# Nanobody variants against a helix-turn-helix protein

The target was a helix-turn-helix domain-containing protein from Actinomycetota, possibly a single domain of it.

Target sequence: MGSEPTSPLFVRLPTASAEKLSRAAFELKTPKRELVADLVDRYLGAEDVAVGRVASQLREPDVLTIEQLAELLQVDEKTVLSLAAKGELPGRKLGRNWRFSRQAVLDWLATPERKRHAAGFEG

Starting nanobody, numbered sequentially along the chain: QVQLQESGGGLVQAGSSLRLACAATGSTDDIFLTGWYRQAPGKQRGMVAIIDHLGSTDYADSVKGRFTISRDNAKNTVYLQMNSLKPEDTATYYCHAMSLNKDTGDYQVDDYWGQGTQVTVSS

Predicted structure:
């Protein structure tokens, strides 16, 4: 453990993120430097960086595009759109773009299927 | 681009039937929802019936049991069979299609409308 070479690192984090790290270090009885090193080692591998996977692994977006929601639900984009346009899946049409709350869709998945009036889905 | 052409409207007596057709031409492969809307003088345009690319349908309450929407994929044509027509069904009927546009990284939805066909039901 103490035999590996180290390099200094200085970062400024948003206060909430810094507090989260401090709380985790206290609760896990683990120095912040070890938590950060572990997170880097687990999530920032050379393959993940090369294929652009890092952003999706560090944080799931709260607001999804059509492509992101289709990936989440493991169905094609046309299926997502037909359900949204029929009012069976929660989403909003913002001009020609559609946006979806990740949480609302997950809540919707937990609810029994319901029929909807189609007239309420014009943008 | 998609072009929609309606046909089949006309003047009929109450209790009669009509069949509307909506032929789609152009880039039709990405259409995911097609339907019929109607607008009577002094009223807002409202949904009558819709059918998605998987064949799932939905209807306005006022037409359930009397109208049937169907699709002929070989002809790229959606039909509205209107039975037991009432004077209240008098309106201009419009075909509508929604298509997935993959030309952007966020994928967008395009809306297309036909010119409308008049249905008049006399008592």
């Amino acid at each position: 453990m103490g035999s590996e070479p180290t390099s200094p690192l200085f970062v400024r984090l948003p206060t909430a993120s810094a507090e989260k790290l401090s709380r985790a270090a206290f609760e896990l009885k683990t120095p912040k430097r070890e938590l950060v090193a572990d997170l880097v080692d687990r999530y920032l591998g050379a393959e993940d960086v090369a294929v652009g996977r890092v952003a999706s692994q560090l944080r799931e977006p709260d607001v999804l595009t059509i492509e992101q929601l289709a990936e989440l639900l493991q169905v094609d984009e046309k299926t997502v759109l037909s359900l949204a346009a029929k009012g069976e899946l929660p989403g909003r049409k913002l001009g020609r773009n559609w946006r979806f709350s990740r949480q609302a869709v997950l809540d919707w998945l937990a609810t029994p299927e319901r029929k909807r009036h189609a007239a309420g889905f014009e943008g | 681009q998609v072009q929609l052409q309606e046909s089949g409207g006309g003047l009929v007596q109450a209790g009669s039937s009509l069949r509307l057709a909506c032929a789609a031409t152009g880039s039709t492969d990405d259409i995911f929802l097609t339907g019929w809307y109607r607008q009577a003088p002094g009223k807002q345009r409202g949904m009558v019936a819709i059918i998605d690319h998987l064949g799932s349908t939905d209807y306005a309450d006022s037409v359930k049991g009397r109208f049937t929407i169907s699709r002929d994929n070989a002809k790229n044509t959606v039909y509205l069979q209107m039975n037991s027509l009432k004077p209240e069904d008098t309106a201009t009927y419009y075909c509508h299609a929604m298509s997935l546009n993959k030309d952007t990284g966020d994928y967008q939805v395009d809306d297309y409308w036909g010119q409308g066909t008049q249905v008049t039901v006399s008592s």

All structures and binding effects here were computed, not measured.

## 1. L33->F

L33, in the binder's CDR1, rested against K86 on a target helix. According to the prediction, L33->F made the binder worse at holding the target, and the mutation was dropped. The variant could not be placed reliably on the target. A rigid phenyl ring may have been too bulky for the space leucine occupied.

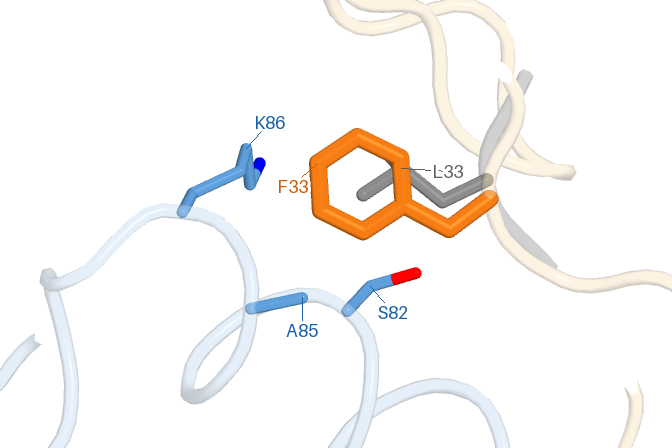
L33->F beside target S82, A85 and K86, with the old side chain in gray, the new one in orange and target residues in blue. In every panel, a dashed line is a polar contact in that particular model; a bond that most other predictions lack is treated as absent in the text.

## 2. H53->N

The binder's H53, in CDR2, lay against target K78. The sequence containing H53->N was predicted to bind more loosely and was set aside. N53 only grazed K78, and binder D52 lost its packing against target S82, although binder V109 gained contact with target K93. Asparagine probably offered less surface than a ring to the lysine's hydrocarbon stem.

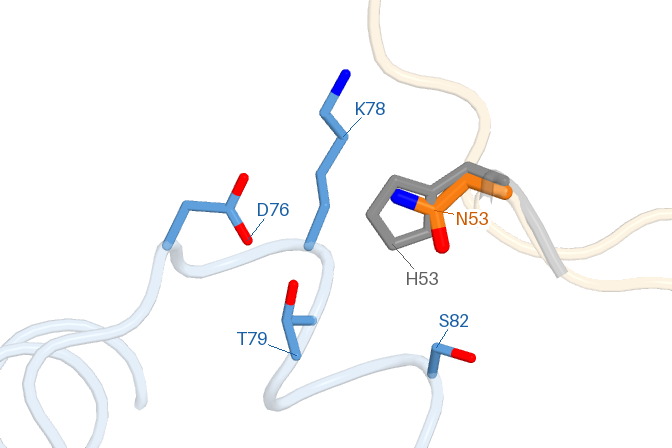
H53->N with target D76, K78, T79 and S82.

## 3. S56->V

S56, in CDR2, formed a hydrogen bond with target K86. Predicted binding with S56->V held about level, so serine stayed. Valine, lacking a hydroxyl, merely brushed K86, while binder H53 gained contact with target T79. The hydrogen bond was apparently worth little, or the new contact offset its loss.

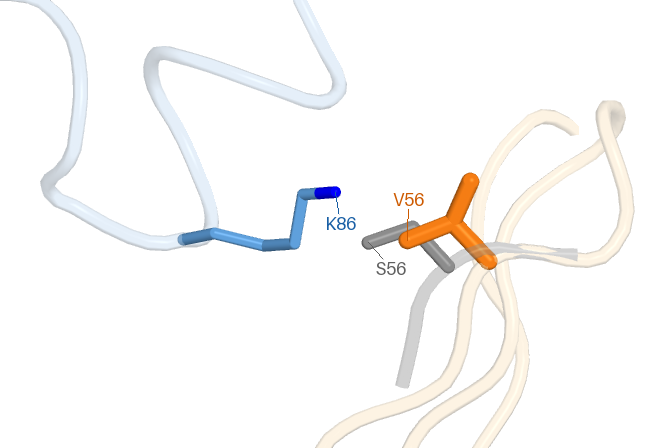
S56->V with target K86.

## 4. D52->K + D58->Y

In CDR2, D52 sat against target S82, hydrogen-bonded to it and formed a salt bridge with target K86. Binder D58 had no lasting target contact. With D52->K + D58->Y, the target was expected to be held far more weakly, and the pair was rejected. No dependable binding arrangement emerged. Putting a positive charge where an acid had paired with K86 was a likely cause, though the tyrosine's share could not be separated.

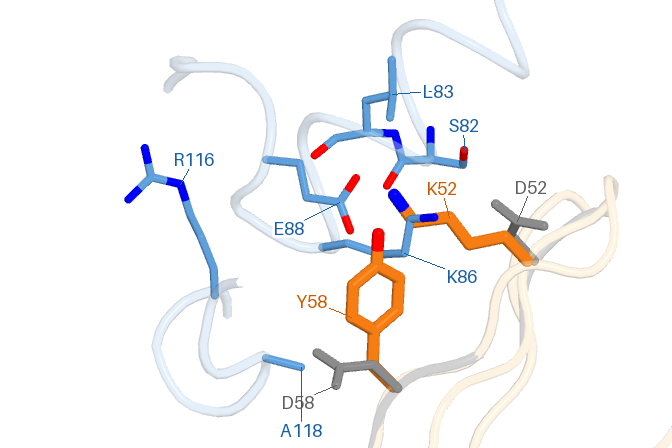
D52->K + D58->Y laid onto the earlier design's pose, with target S82, L83, K86, E88, R116 and A118.

## 5. D58->S

This variant changed only the binder's D58, which had no steady partner on the target. Following D58->S, the modelled complex showed essentially unchanged binding, and the mutation was not kept. S58 found no partner either. Elsewhere, binder H53 reached target T79, and binder D106 came near the like-charged target E67. The acid at position 58 seemed dispensable.

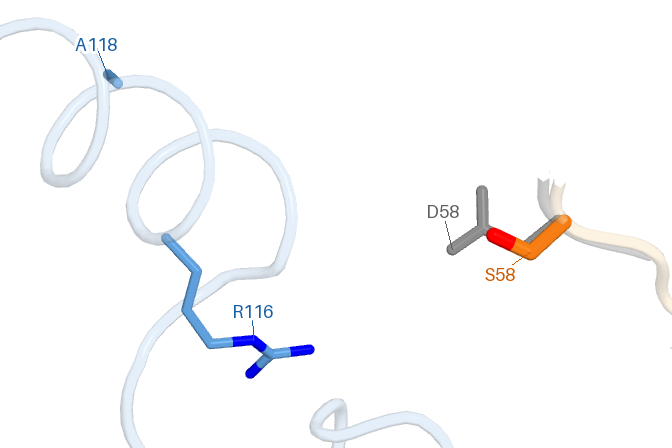
D58->S with target R116 and A118.

## 6. D52->M + L54->M

Binder D52 engaged target S82 and K86, while its CDR2 neighbour L54 only skimmed target T79. According to the prediction, D52->M + L54->M made the binder far worse at holding the target, and both were discarded. The variant's position on the target was uncertain. Methionine could not reproduce the aspartate's salt bridge, which plausibly explained the loss, although L54->M may have contributed.

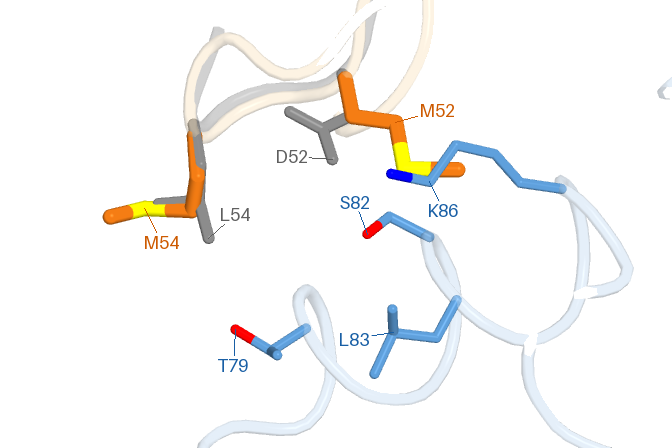
D52->M + L54->M laid onto the earlier design's pose, with target T79, S82, L83 and K86.

## 7. Y107->R

Y107, in CDR3, lay against the target's helical residues E67 and E77. The sequence containing Y107->R was predicted to bind more tightly and became the best design so far. R107 kept those contacts, reached target I66 and formed salt bridges with both glutamates, while binder Q108 lost its hydrogen bond to target N97. Arginine likely suited this acidic patch because it combined a long stem for packing with a positive charge that tyrosine lacked.

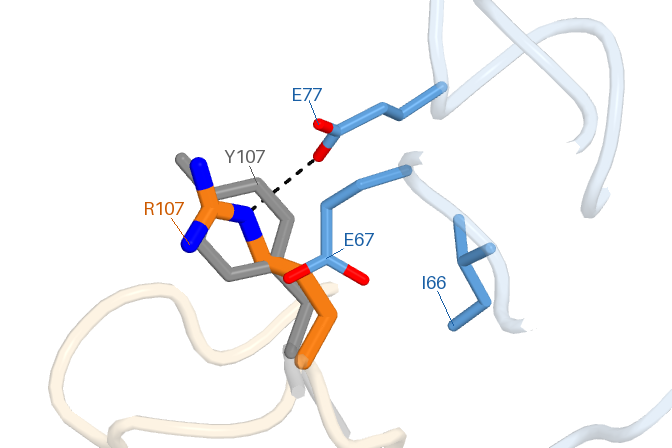
Y107->R with target I66, E67 and E77.

## 8. F32->V + L100->T

In the binder, F32 of CDR1 covered target K78, L81 and S82, and L100 of CDR3 also touched L81. Predicted binding with F32->V + L100->T worsened sharply, so neither was retained. No trustworthy complex was obtained. Both replacements were smaller and threonine was also polar, so together they probably stripped the hydrophobic cover from target L81. Their separate costs were unknown.

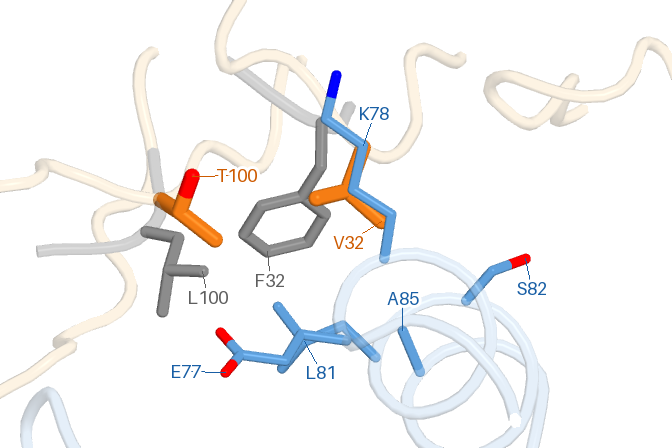
F32->V + L100->T with target E77, K78, L81, S82 and A85.

## 9. M98->Q + D111->E

In CDR3, M98 rested on target A85, and D111 formed a salt bridge with K93 on a target strand. With M98->Q + D111->E, the target was expected to be held more tightly, and both mutations joined R107 in the best design so far. Q98 made only light contact with A85 and K93, E111 preserved the salt bridge, and binder V109 lost contact with target W98. These contacts did not explain the gain. Glutamate's longer reach may have eased the pairing with K93, but neither mutation was tested alone.

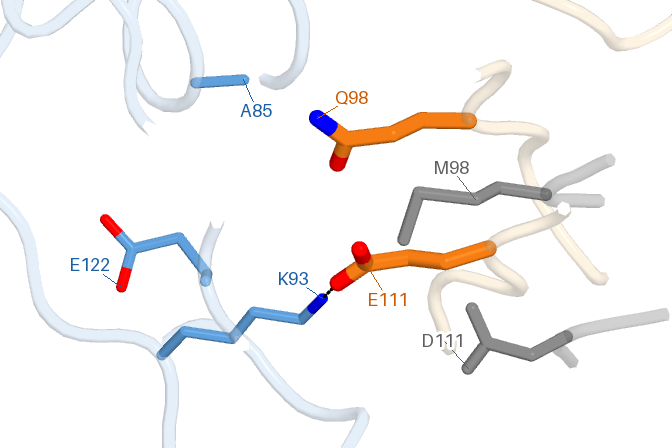
M98->Q + D111->E with target A85, K93 and E122.

## 10. D58->T

The binder's D58 still made no persistent contact with the target. Following D58->T, the modelled complex showed about the same binding, and aspartate remained. T58 lightly touched target K86 and E88, and binder H53 gained contact with target T79. As with serine, a small polar side chain seemed to engage too little of the target to matter.

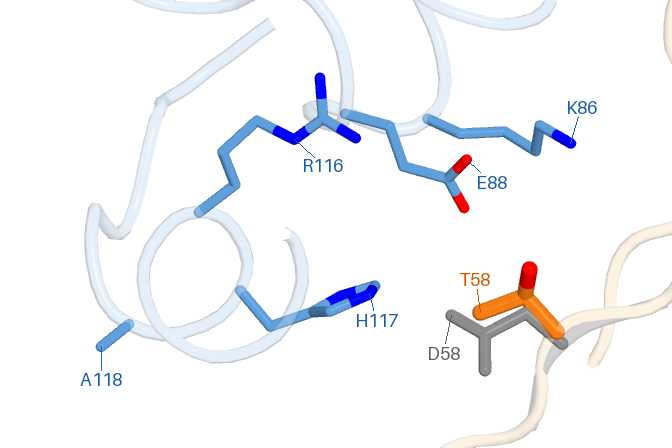
D58->T with target K86, E88, R116, H117 and A118.

## 11. R107->Y

Binder R107 contacted target I66 and formed salt bridges with target E67 and E77. According to the prediction, reverting it with R107->Y made the binder worse at holding the target, so arginine stayed. Tyrosine still lay against both glutamates but lost the salt bridges and the I66 contact. This mirrored variant 7 and supported the inference that the patch rewarded a long, positively charged side chain.

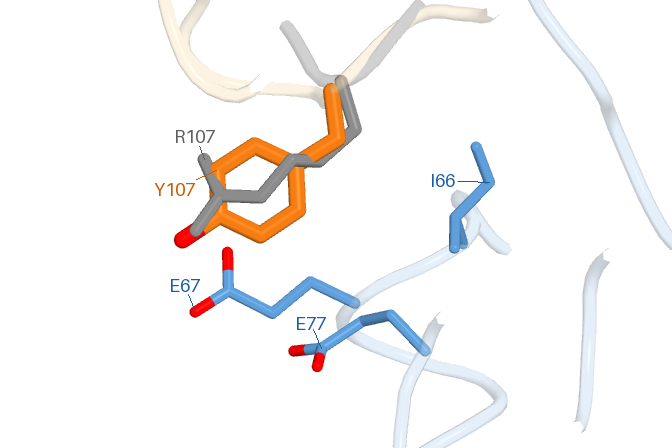
R107->Y with target I66, E67 and E77.

## 12. L54->I + S56->F

In the best design so far, CDR2 residues L54 and S56 made only marginal contact with target T79 and K86, respectively. The sequence containing L54->I + S56->F was predicted to bind more loosely and was not carried forward. I54 and F56 touched the same residues just as faintly, leaving the loss unexplained by contacts. The added branching or bulk may have disturbed the loop.

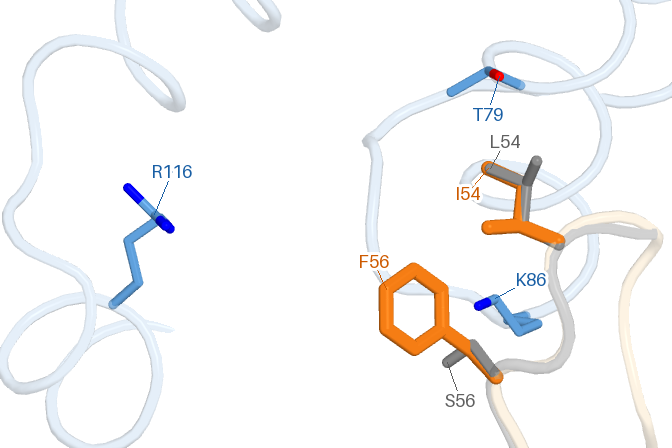
L54->I + S56->F with target T79, K86 and R116.

## 13. D52->L

Binder D52 sat against target S82, with a hydrogen bond to it and a salt bridge to target K86. Predicted binding with D52->L worsened greatly, and the mutation was rejected. L52 still pressed against both residues but made neither polar interaction. Because this similarly shaped residue was introduced alone, the result suggested that the carboxylate itself mattered, consistent with variants 4 and 6.

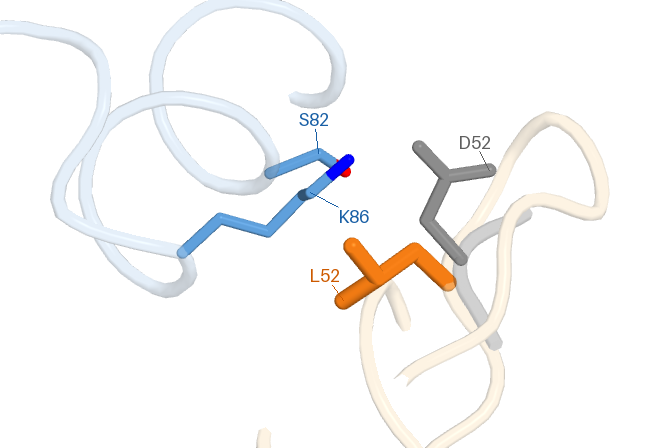
D52->L with target S82 and K86.

## 14. R107->M + V109->L

In CDR3, R107 engaged target I66, E67 and E77. Binder V109 nestled against target L81 and K93 and shared a backbone-to-backbone hydrogen bond with R96, in a target loop. With R107->M + V109->L, the target was expected to be held much more weakly, and the pair was dropped. The variant had no convincing placement. Methionine removed the charge facing the glutamates, and leucine may have crowded the backbone pairing; either or both could have been responsible.

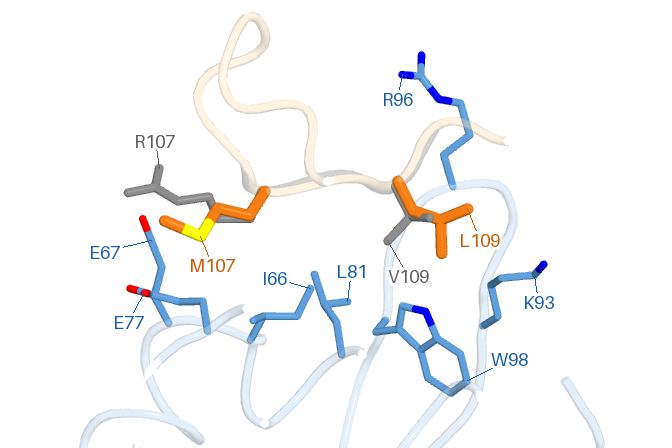
R107->M + V109->L with target I66, E67, E77, L81, K93, R96 and W98.

## 15. V109->Y

This variant changed only binder V109, with its contacts to target L81 and K93 and its backbone bond to target R96. Following V109->Y, the modelled complex showed severely impaired binding, so valine stayed. Y109 lay against target K93, R96 and W98 but lost both L81 and the backbone bond. Binder H53 gained contact with target T79. The large ring probably could not fit where the compact valine had let the two backbones meet.

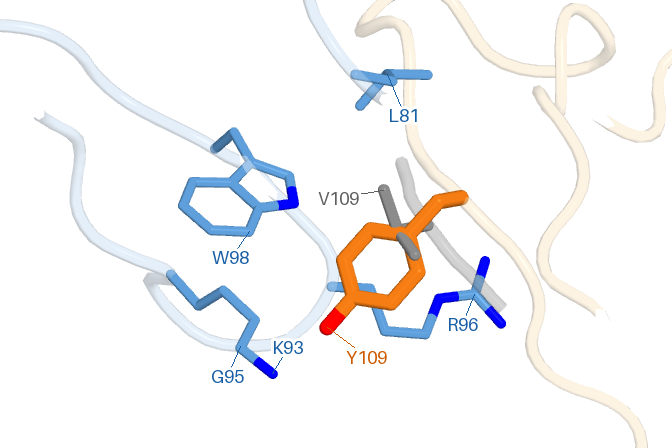
V109->Y with target L81, K93, G95, R96 and W98.

## 16. D58->I + D106->E

Binder D58 had no stable target contact, while D106, in CDR3, formed a hydrogen bond with target N97 and a salt bridge with target R99. According to the prediction, D58->I + D106->E made the binder better at holding the target, and this became the best design so far. I58 settled against target K86, whereas E106 lost the polar interactions and only brushed N97. Isoleucine may have covered the lysine's stem better than serine or threonine had, but the gain could be credited only to the pair.

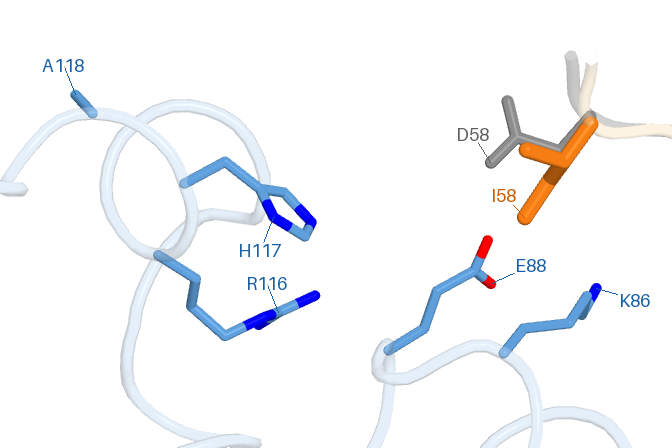
D58->I with target K86, E88, R116, H117 and A118.

## 17. D29->N + H53->Y

D29, in CDR1, made a backbone hydrogen bond to target K78, and binder H53 lay against target K78 and T79. The sequence containing D29->N + H53->Y was predicted to bind about as tightly and was not adopted. N29 kept the backbone bond. Y53 kept the packing and added hydrogen bonds to T79, including its backbone, and binder E106 gained a salt bridge with target R99. The extra bonds brought no net benefit, perhaps because they replaced bonds to water or were offset by the lost negative charge near K78.

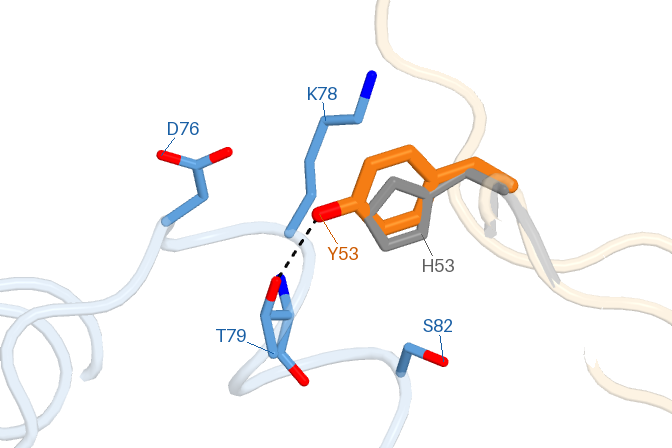
H53->Y with target D76, K78, T79 and S82.

## 18. F32->Y + L33->R

In CDR1, F32 covered target K78, L81 and S82, while L33 now only grazed target A85 and K86. Predicted binding with F32->Y + L33->R worsened, and neither mutation was kept. Y32 still lay against K78 and L81 but traded its packing with S82 for a backbone hydrogen bond, and R33 rested on A85. Binder H53 gained a hydrogen bond to S82, L100 shifted from target K78 to E77, and V109 lost contact with target K93. A hydroxyl near the hydrophobic L81 or a positive charge near K86 could each have been costly.

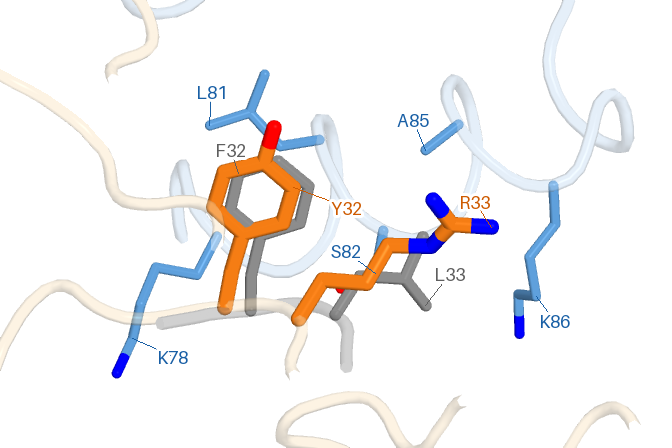
F32->Y + L33->R with target K78, L81, S82, A85 and K86.

## The final design

The best design overall was variant 16, carrying D58->I + M98->Q + D106->E + Y107->R + D111->E. It was predicted to bind far better than the starting nanobody, with moderate confidence in the modelled interface.

Final sequence: QVQLQESGGGLVQAGSSLRLACAATGSTDDIFLTGWYRQAPGKQRGMVAIIDHLGSTIYADSVKGRFTISRDNAKNTVYLQMNSLKPEDTATYYCHAQSLNKDTGERQVDEYWGQGTQVTVSS

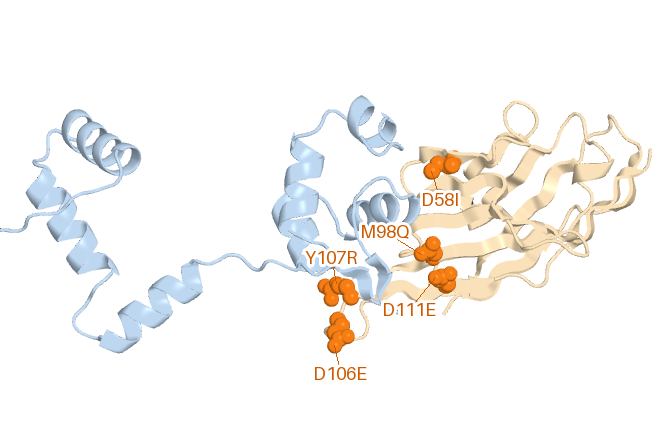
The whole final complex, with the target in pale blue, the binder in pale orange and the side chains that differ from the start as orange spheres.

## What this target wants from a binder

The predictions favored matching the target's charged patches. The clearest preferences were an aspartate at binder position 52, facing target S82 and K86, and an arginine at binder position 107, facing target E67 and E77. Binder acids at 110 and 111 paired with target R96 and K93, although removing those charges was never tested.

Around target L81, the predictions favored hydrophobic cover from binder F32, L100 and a compact V109, whose backbone paired with target R96. A ring at binder position 53 appeared to suit target K78. Binder I58, lying against target K86, belonged to a favorable pair, as did Q98, E106 and E111, so their individual value remained open.

The changes to avoid, by these predictions, were removing the charge at binder position 52 or 107, shrinking F32 and L100 together, and placing a bulky ring at 33 or 109. Added hydrogen bonds or hydrophobic bulk did not by themselves ensure better predicted binding.